# Mutating a nanobody against a bacterial STAS/SEC14 protein

The target is a bacterial STAS/SEC14 domain-containing protein.

Target sequence: MFEITQCGDNRIDMSFGGKLDSEEMKALLDEFVDKTKDVENGTMLYTIHEFDFPTLSAIGVELTRLPELFRHTRKFKKVAVLAEQQWIRKISELEGMLFPGLDIKGFPPNDTENAEAWLTQ

Starting nanobody, numbered sequentially along the chain: QVQLQESGGGLVQAGGSLRLSCAASGHTSSIKLMGWFRQAPGKEREFVGAISVSKGKTSYADSVKDRFTISRDNAKNTVYLEMNNLKPEDTAVYYCAAGTGYNLFLLGGLESFYWGQGTQVTVSS

All structures here, and all verdicts on whether binding rises, falls or holds, are computed rather than measured.

## G101L

Q: If I introduce G101L into the binder's CDR3, does predicted binding go down?

A: No, it holds steady. Like the glycine, the leucine only grazes target E95 and L98. The pose shifts, bringing binder F105 against target T73 and binder L110 against target W87, without net benefit. We keep the starting design as the parent sequence.

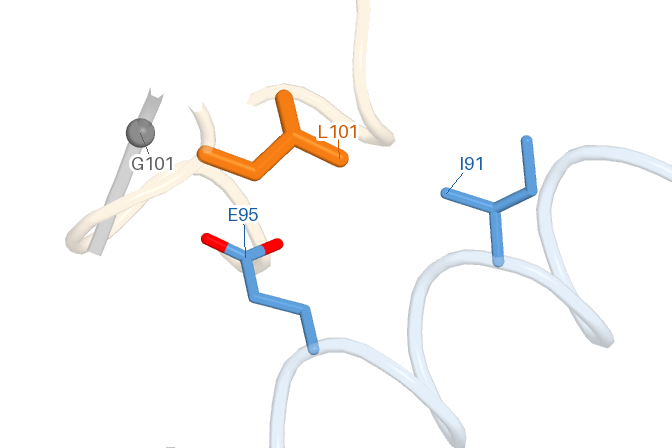
G101L near target I91 and E95, with the old side chain in gray, the new one in orange and target residues in blue. Each close-up shows one of several predicted models, with close polar atoms joined by dashes; a bond that most other predictions lack is treated as absent in the text.

## L33I/Y102F

Q: Does the L33I/Y102F mutant gain or lose predicted affinity compared with the parent sequence?

A: Neither; predicted affinity is conserved. In CDR1, I33 keeps the leucine's contact with target L94 and adds E95. In CDR3, F102 keeps target F70 and F99 and adds L66 and L69 as the pose shifts. Extra contacts need not mean a better design, and neither mutation is kept.

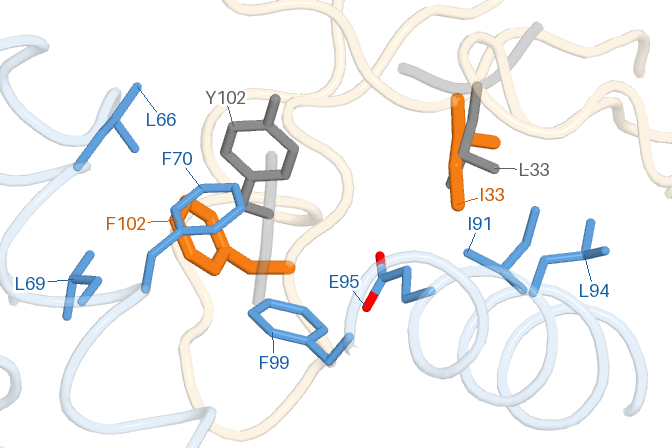
L33I/Y102F among target L66, L69, F70, I91, L94, E95 and F99.

## T58I/L107M

Q: Is the target predicted to be bound less tightly after T58I/L107M?

A: No, about equally tightly. CDR2 position 58 only brushes target L94 with either side chain. In CDR3, position 107 trades packing against target F16 for a backbone hydrogen bond to Y46, perhaps an even exchange. The parent sequence stays.

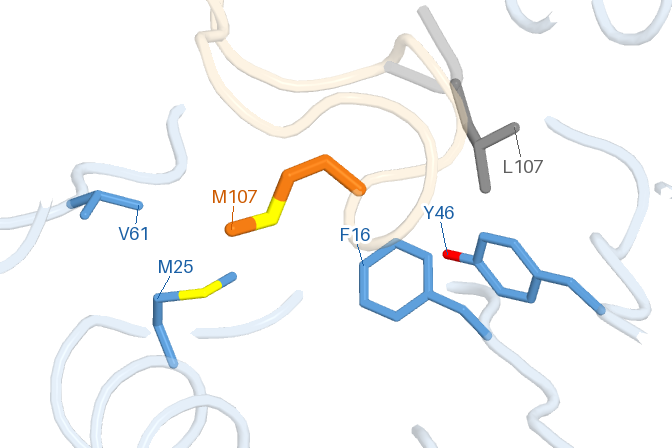
L107M near target F16, M25, Y46 and V61, with the old binder laid onto the new pose.

## A50L/K57R

Q: So if I put A50L/K57R into CDR2, does modelled binding go down?

A: Yes, it drops, and we discard the mutant. In the parent sequence, A50 lightly touches target I91 and L94, while K57 rests against target M97. The mutant has no reliable pose to inspect. Leucine may crowd the target helix, but either mutation could be responsible.

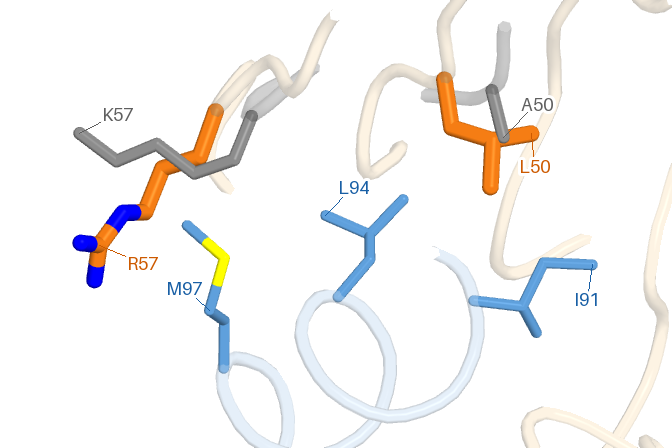
A50L/K57R with target I91, L94 and M97.

## L33I/L107G

Q: Is L33I/L107G expected to gain or lose affinity?

A: It gains predicted affinity and becomes the parent sequence. Binder I33 again adds target E95 to L94. Position 107 gives up target F16 and makes a backbone hydrogen bond to Y46. The pose shifts, and binder L104 now meets target W87, I88 and I91. Glycine's flexibility may let CDR3 settle onto that hydrophobic surface, although neither mutation is tested alone.

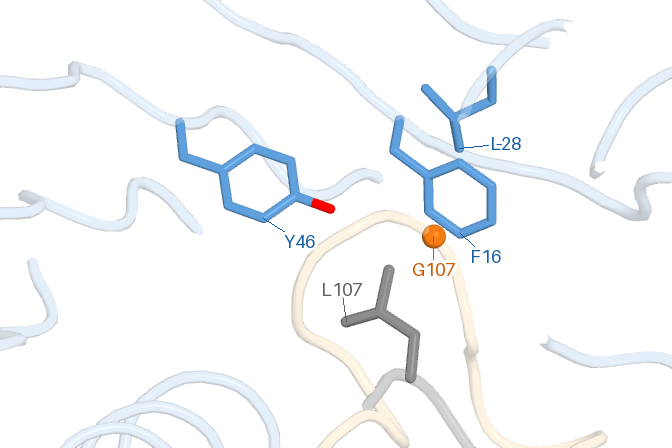
L107G near target F16, L28 and Y46, with the old binder overlaid on the new pose.

## L106I/G107F

Q: Should we expect the target to be bound less tightly after L106I/G107F in CDR3?

A: Yes, less tightly in the model. Binder L106 packs against target M14, F32 and L69, with a backbone hydrogen bond to Y46; I106 lies against target E95 instead. F107 finds target I48, F51 and I88 but loses the glycine's backbone bond to Y46. As the pose shifts, binder Y102 leaves target L66 and L69, and binder L104 leaves target W87. The new packing apparently cannot repay these losses, so we keep the parent sequence.

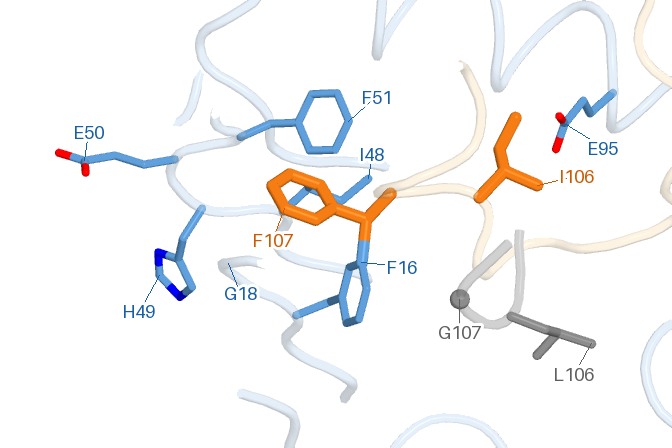
L106I/G107F near target F16, I48, F51 and E95, with the old binder overlaid on the new pose.

## S52L

Q: If I introduce S52L into CDR2, does predicted binding go down?

A: No, it goes up, and S52L joins the parent sequence. The small, polar serine scarcely reaches target L94 and L98, whereas leucine packs against both and against M97. Covering this hydrophobic helix face is the likely benefit. Elsewhere, binder D62 gains a salt bridge to target K90, binder Y60 loses its backbone bond to that lysine, and binder L106 leaves target M14.

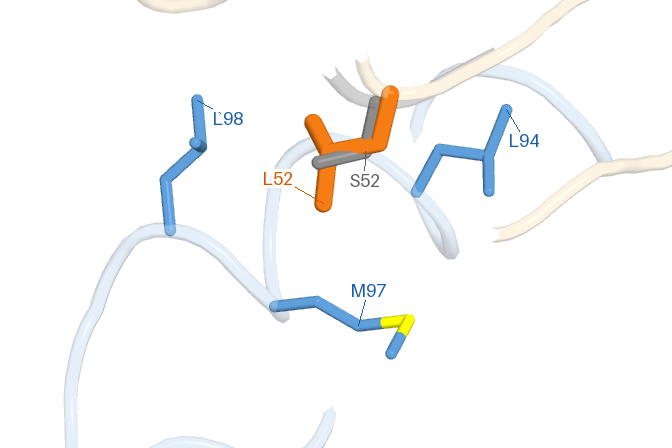
S52L with target L94, M97 and L98.

## I33N/A50Y

Q: Does the I33N/A50Y mutant gain or lose computed affinity?

A: It suffers a large predicted loss and is dropped. In the parent sequence, I33 leans on target E95, and A50 just reaches target I91 and L94. No trustworthy pose emerges for the mutant. A polar asparagine may suit this largely hydrophobic helix poorly, and tyrosine may not fit where alanine does, but we cannot separate the two effects.

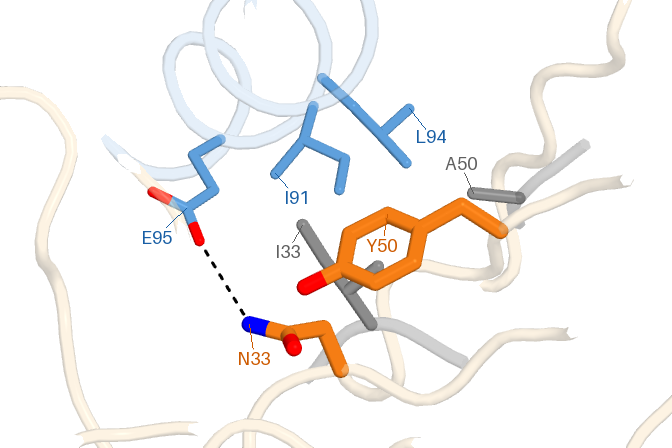
I33N/A50Y with target I91, L94 and E95.

## Y102W/G109P

Q: Will the target be bound less tightly in the model after Y102W/G109P in CDR3?

A: No, about equally tightly by prediction. Binder position 102 moves from target F70 and F99 to L66. P109 presses against target F16, which the glycine only skims, but binder L104 loses target F51 and I91 in the shifted pose. Gains and losses seem to cancel, and the parent sequence stands.

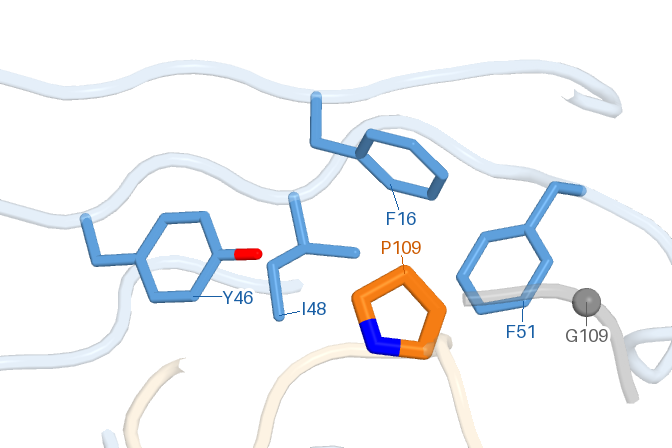
G109P near target F16, Y46, I48 and F51, with the old binder overlaid on the new pose.

## L106Y/G107E

Q: So if I introduce L106Y/G107E, does predicted binding go down?

A: No, it holds steady. In CDR3, position 106 exchanges target F32 and T73 for E62. Binder E107, like the glycine, makes only glancing contacts. Binder I33 loses target E95, and binder L104 loses target F51 and I91. The contacts do not explain why this costs so little. Neither mutation is kept.

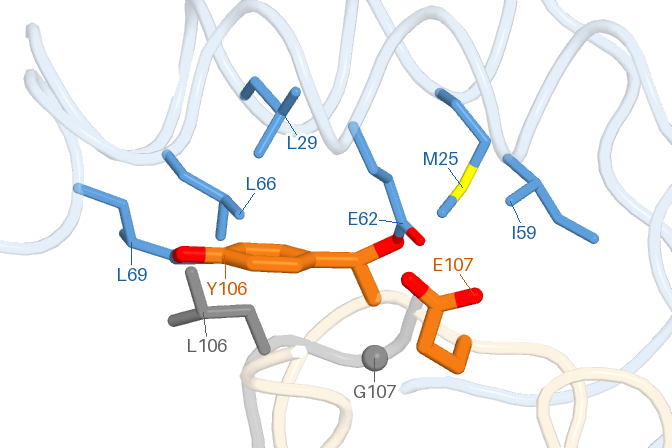
L106Y/G107E near target M25, I59, E62 and L69, with the old binder overlaid on the new pose.

## Y102F

Q: Does Y102F alone gain or lose predicted affinity?

A: Neither; it is conserved. Binder F102 retains target F70 and F99 and adds L66 and L69. Binder N103 gains a hydrogen bond to target E95, while binder L104 loses target I91. The tyrosine hydroxyl appears dispensable on this nonpolar patch, but removing it brings no advantage, so Y102 stays.

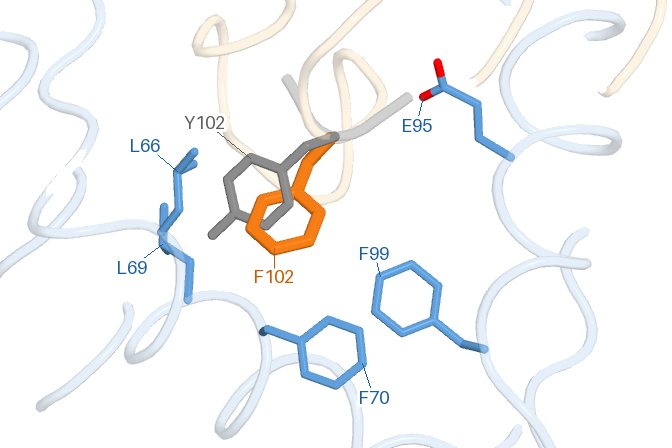
Y102F with target L66, L69, F70, E95 and F99.

## G101N/G107R

Q: Is the target predicted to be bound less tightly after G101N/G107R in CDR3?

A: No, about equally tightly. Binder position 101 remains marginal, now near target L63 and L66. Where G107 makes only light contact, R107 hydrogen-bonds to target S92 and forms a salt bridge with E95. The pose shifts, however, and binder Y102 and L104 find new partners while losing target F70, F51 and I91 between them. That may offset the salt bridge, and the parent sequence is unchanged.

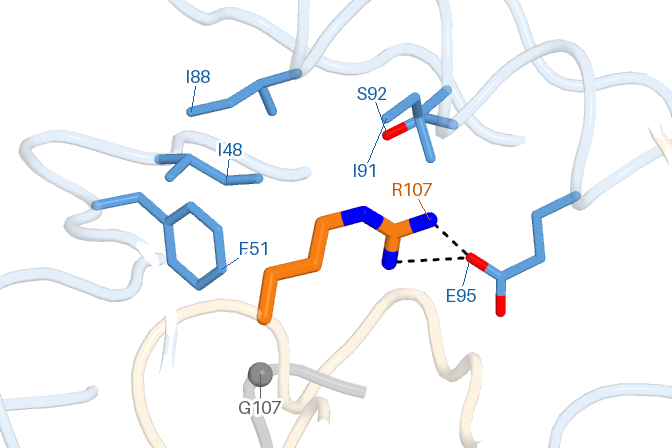
G107R near target I48, F51, S92 and E95, with the old binder overlaid on the new pose.

## K55R

Q: If I introduce K55R into CDR2, does computed binding go down?

A: No, it stays level. The lysine hydrogen-bonds to the backbone of target M97, which the arginine only brushes, and binder I33 slips off target E95. That hydrogen bond probably contributes little. We keep K55.

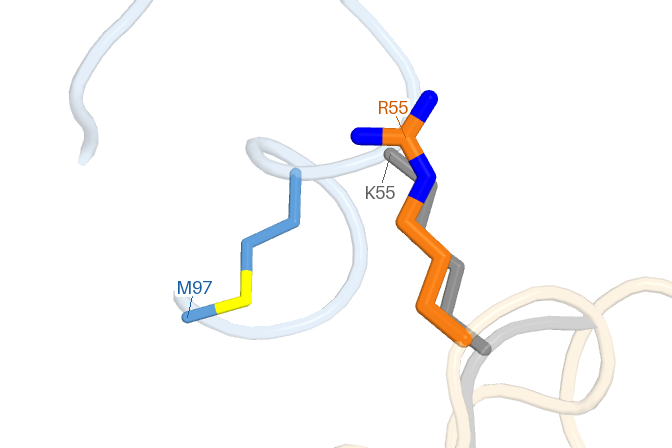
K55R beside target M97.

## I33L/L110F

Q: Compared with the parent sequence, does I33L/L110F gain or lose modelled affinity?

A: Neither; it is conserved. CDR1 position 33 moves from target E95 to I91 and L94. CDR3 position 110 leaves target F51, P54 and W87 for M25. Both new side chains find hydrophobic partners, which may explain the tolerance. Neither is carried forward.

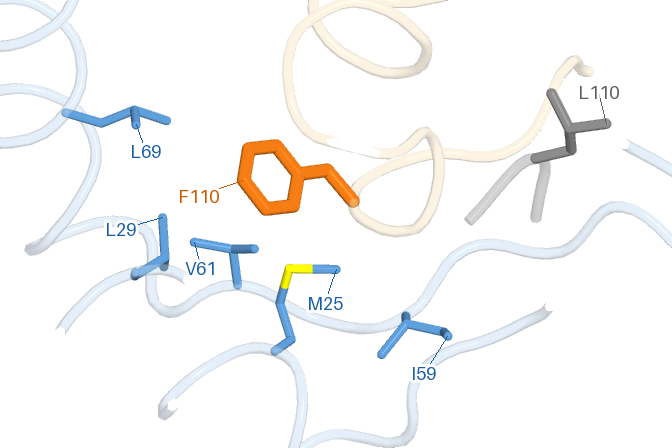
L110F near target M25, L29, I59, V61 and L69, with the old binder overlaid on the new pose.

## G99F/N103T

Q: Should we expect the target to be bound less tightly after G99F/N103T in CDR3?

A: No, more tightly in the model, and this mutant becomes the parent sequence. Binder G99 has no consistent contact, whereas the phenylalanine packs against target I91. Binder N103 only grazes target E95; threonine packs against target W87, hydrogen-bonds to S92 and E95, and adds a backbone bond to E95. With both a methyl and a hydroxyl, it seems suited to this mixed surface, though either mutation could supply the gain. Meanwhile binder I33 switches from target E95 to I91, and binder F47 and L104 lose target I91 and F51, respectively.

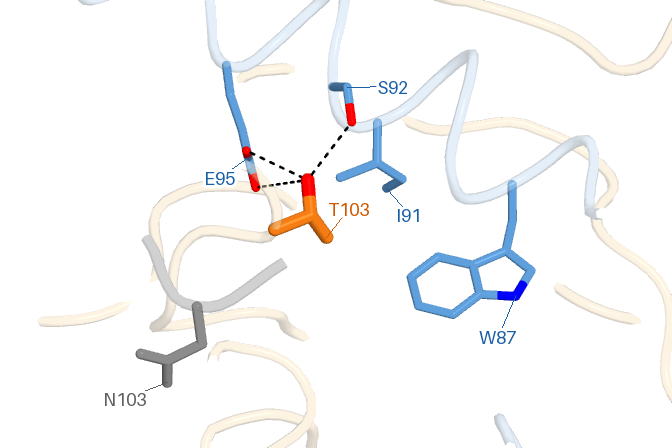
N103T near target W87, I91, S92 and E95, with the old binder overlaid on the new pose.

## L104I/L106V

Q: So if I introduce L104I/L106V into CDR3, does predicted binding go down?

A: No, it holds steady. Binder position 104 keeps target I104 and its backbone bond to E95, but trades Y46 for S92 and F99. Binder position 106 keeps target L28, swaps F16 for M25, and picks up a backbone bond to Y46. The loop seems merely to redistribute its contacts, and we keep the parent sequence.

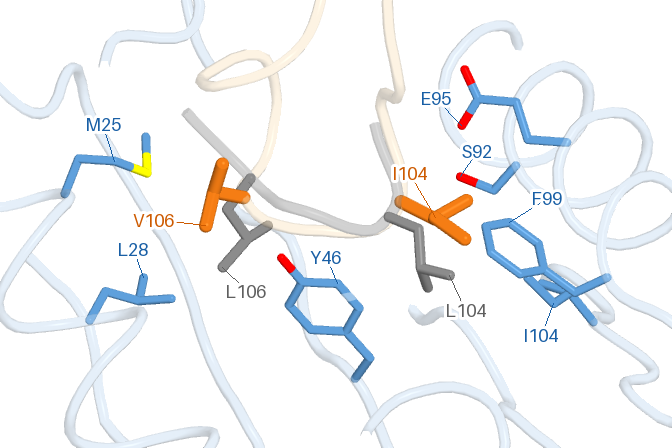
L104I/L106V with target M25, L28, Y46, S92, E95, F99 and I104.

## What this target wants from a binder

The best design carries L33I/S52L/G99F/N103T/L107G. Its predicted binding is far better than that of the starting nanobody, with moderate confidence in the modelled interface.

Final sequence: QVQLQESGGGLVQAGGSLRLSCAASGHTSSIKIMGWFRQAPGKEREFVGAILVSKGKTSYADSVKDRFTISRDNAKNTVYLEMNNLKPEDTAVYYCAAFTGYTLFLGGGLESFYWGQGTQVTVSS

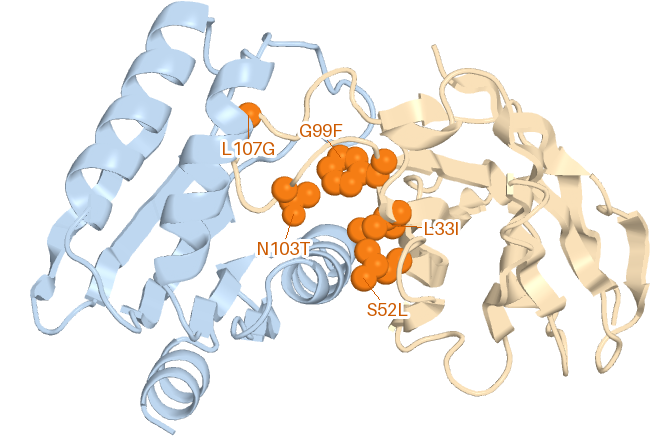
The final complex, with the target in pale blue, the binder in pale orange and side chains that differ from the start as orange spheres.

The predictions favor hydrophobic coverage of the target helix running from W87 to L98. The clearest case is leucine at binder position 52, against target L94, M97 and L98, the only gain traced to a single mutation. Binder I33 and F99 cover target I91. Aromatic binder residues F37, F47, F113 and W115, never varied here, together cover target F53 and W87.

In CDR3, the predictions favor nonpolar packing around a few hydrogen bonds. Binder T103 bonds to target S92 and E95, and binder L104 makes backbone bonds to target Y46 and E95. Aromatic rings at binder positions 102 and 105 meet target F70, while binder L106 meets target F16 and L28. Glycine at binder position 107 belongs to an improving pair, but is apparently not essential, since mutants carrying glutamate or arginine there hold level.

The combinations to avoid are L106I/G107F, which displaces CDR3 contacts, and A50L/K57R and I33N/A50Y. Both of the latter enlarge binder position 50, so keeping it small is prudent, though its role is never isolated. Beyond that, the predictions give little reason to add a contact when it merely replaces another.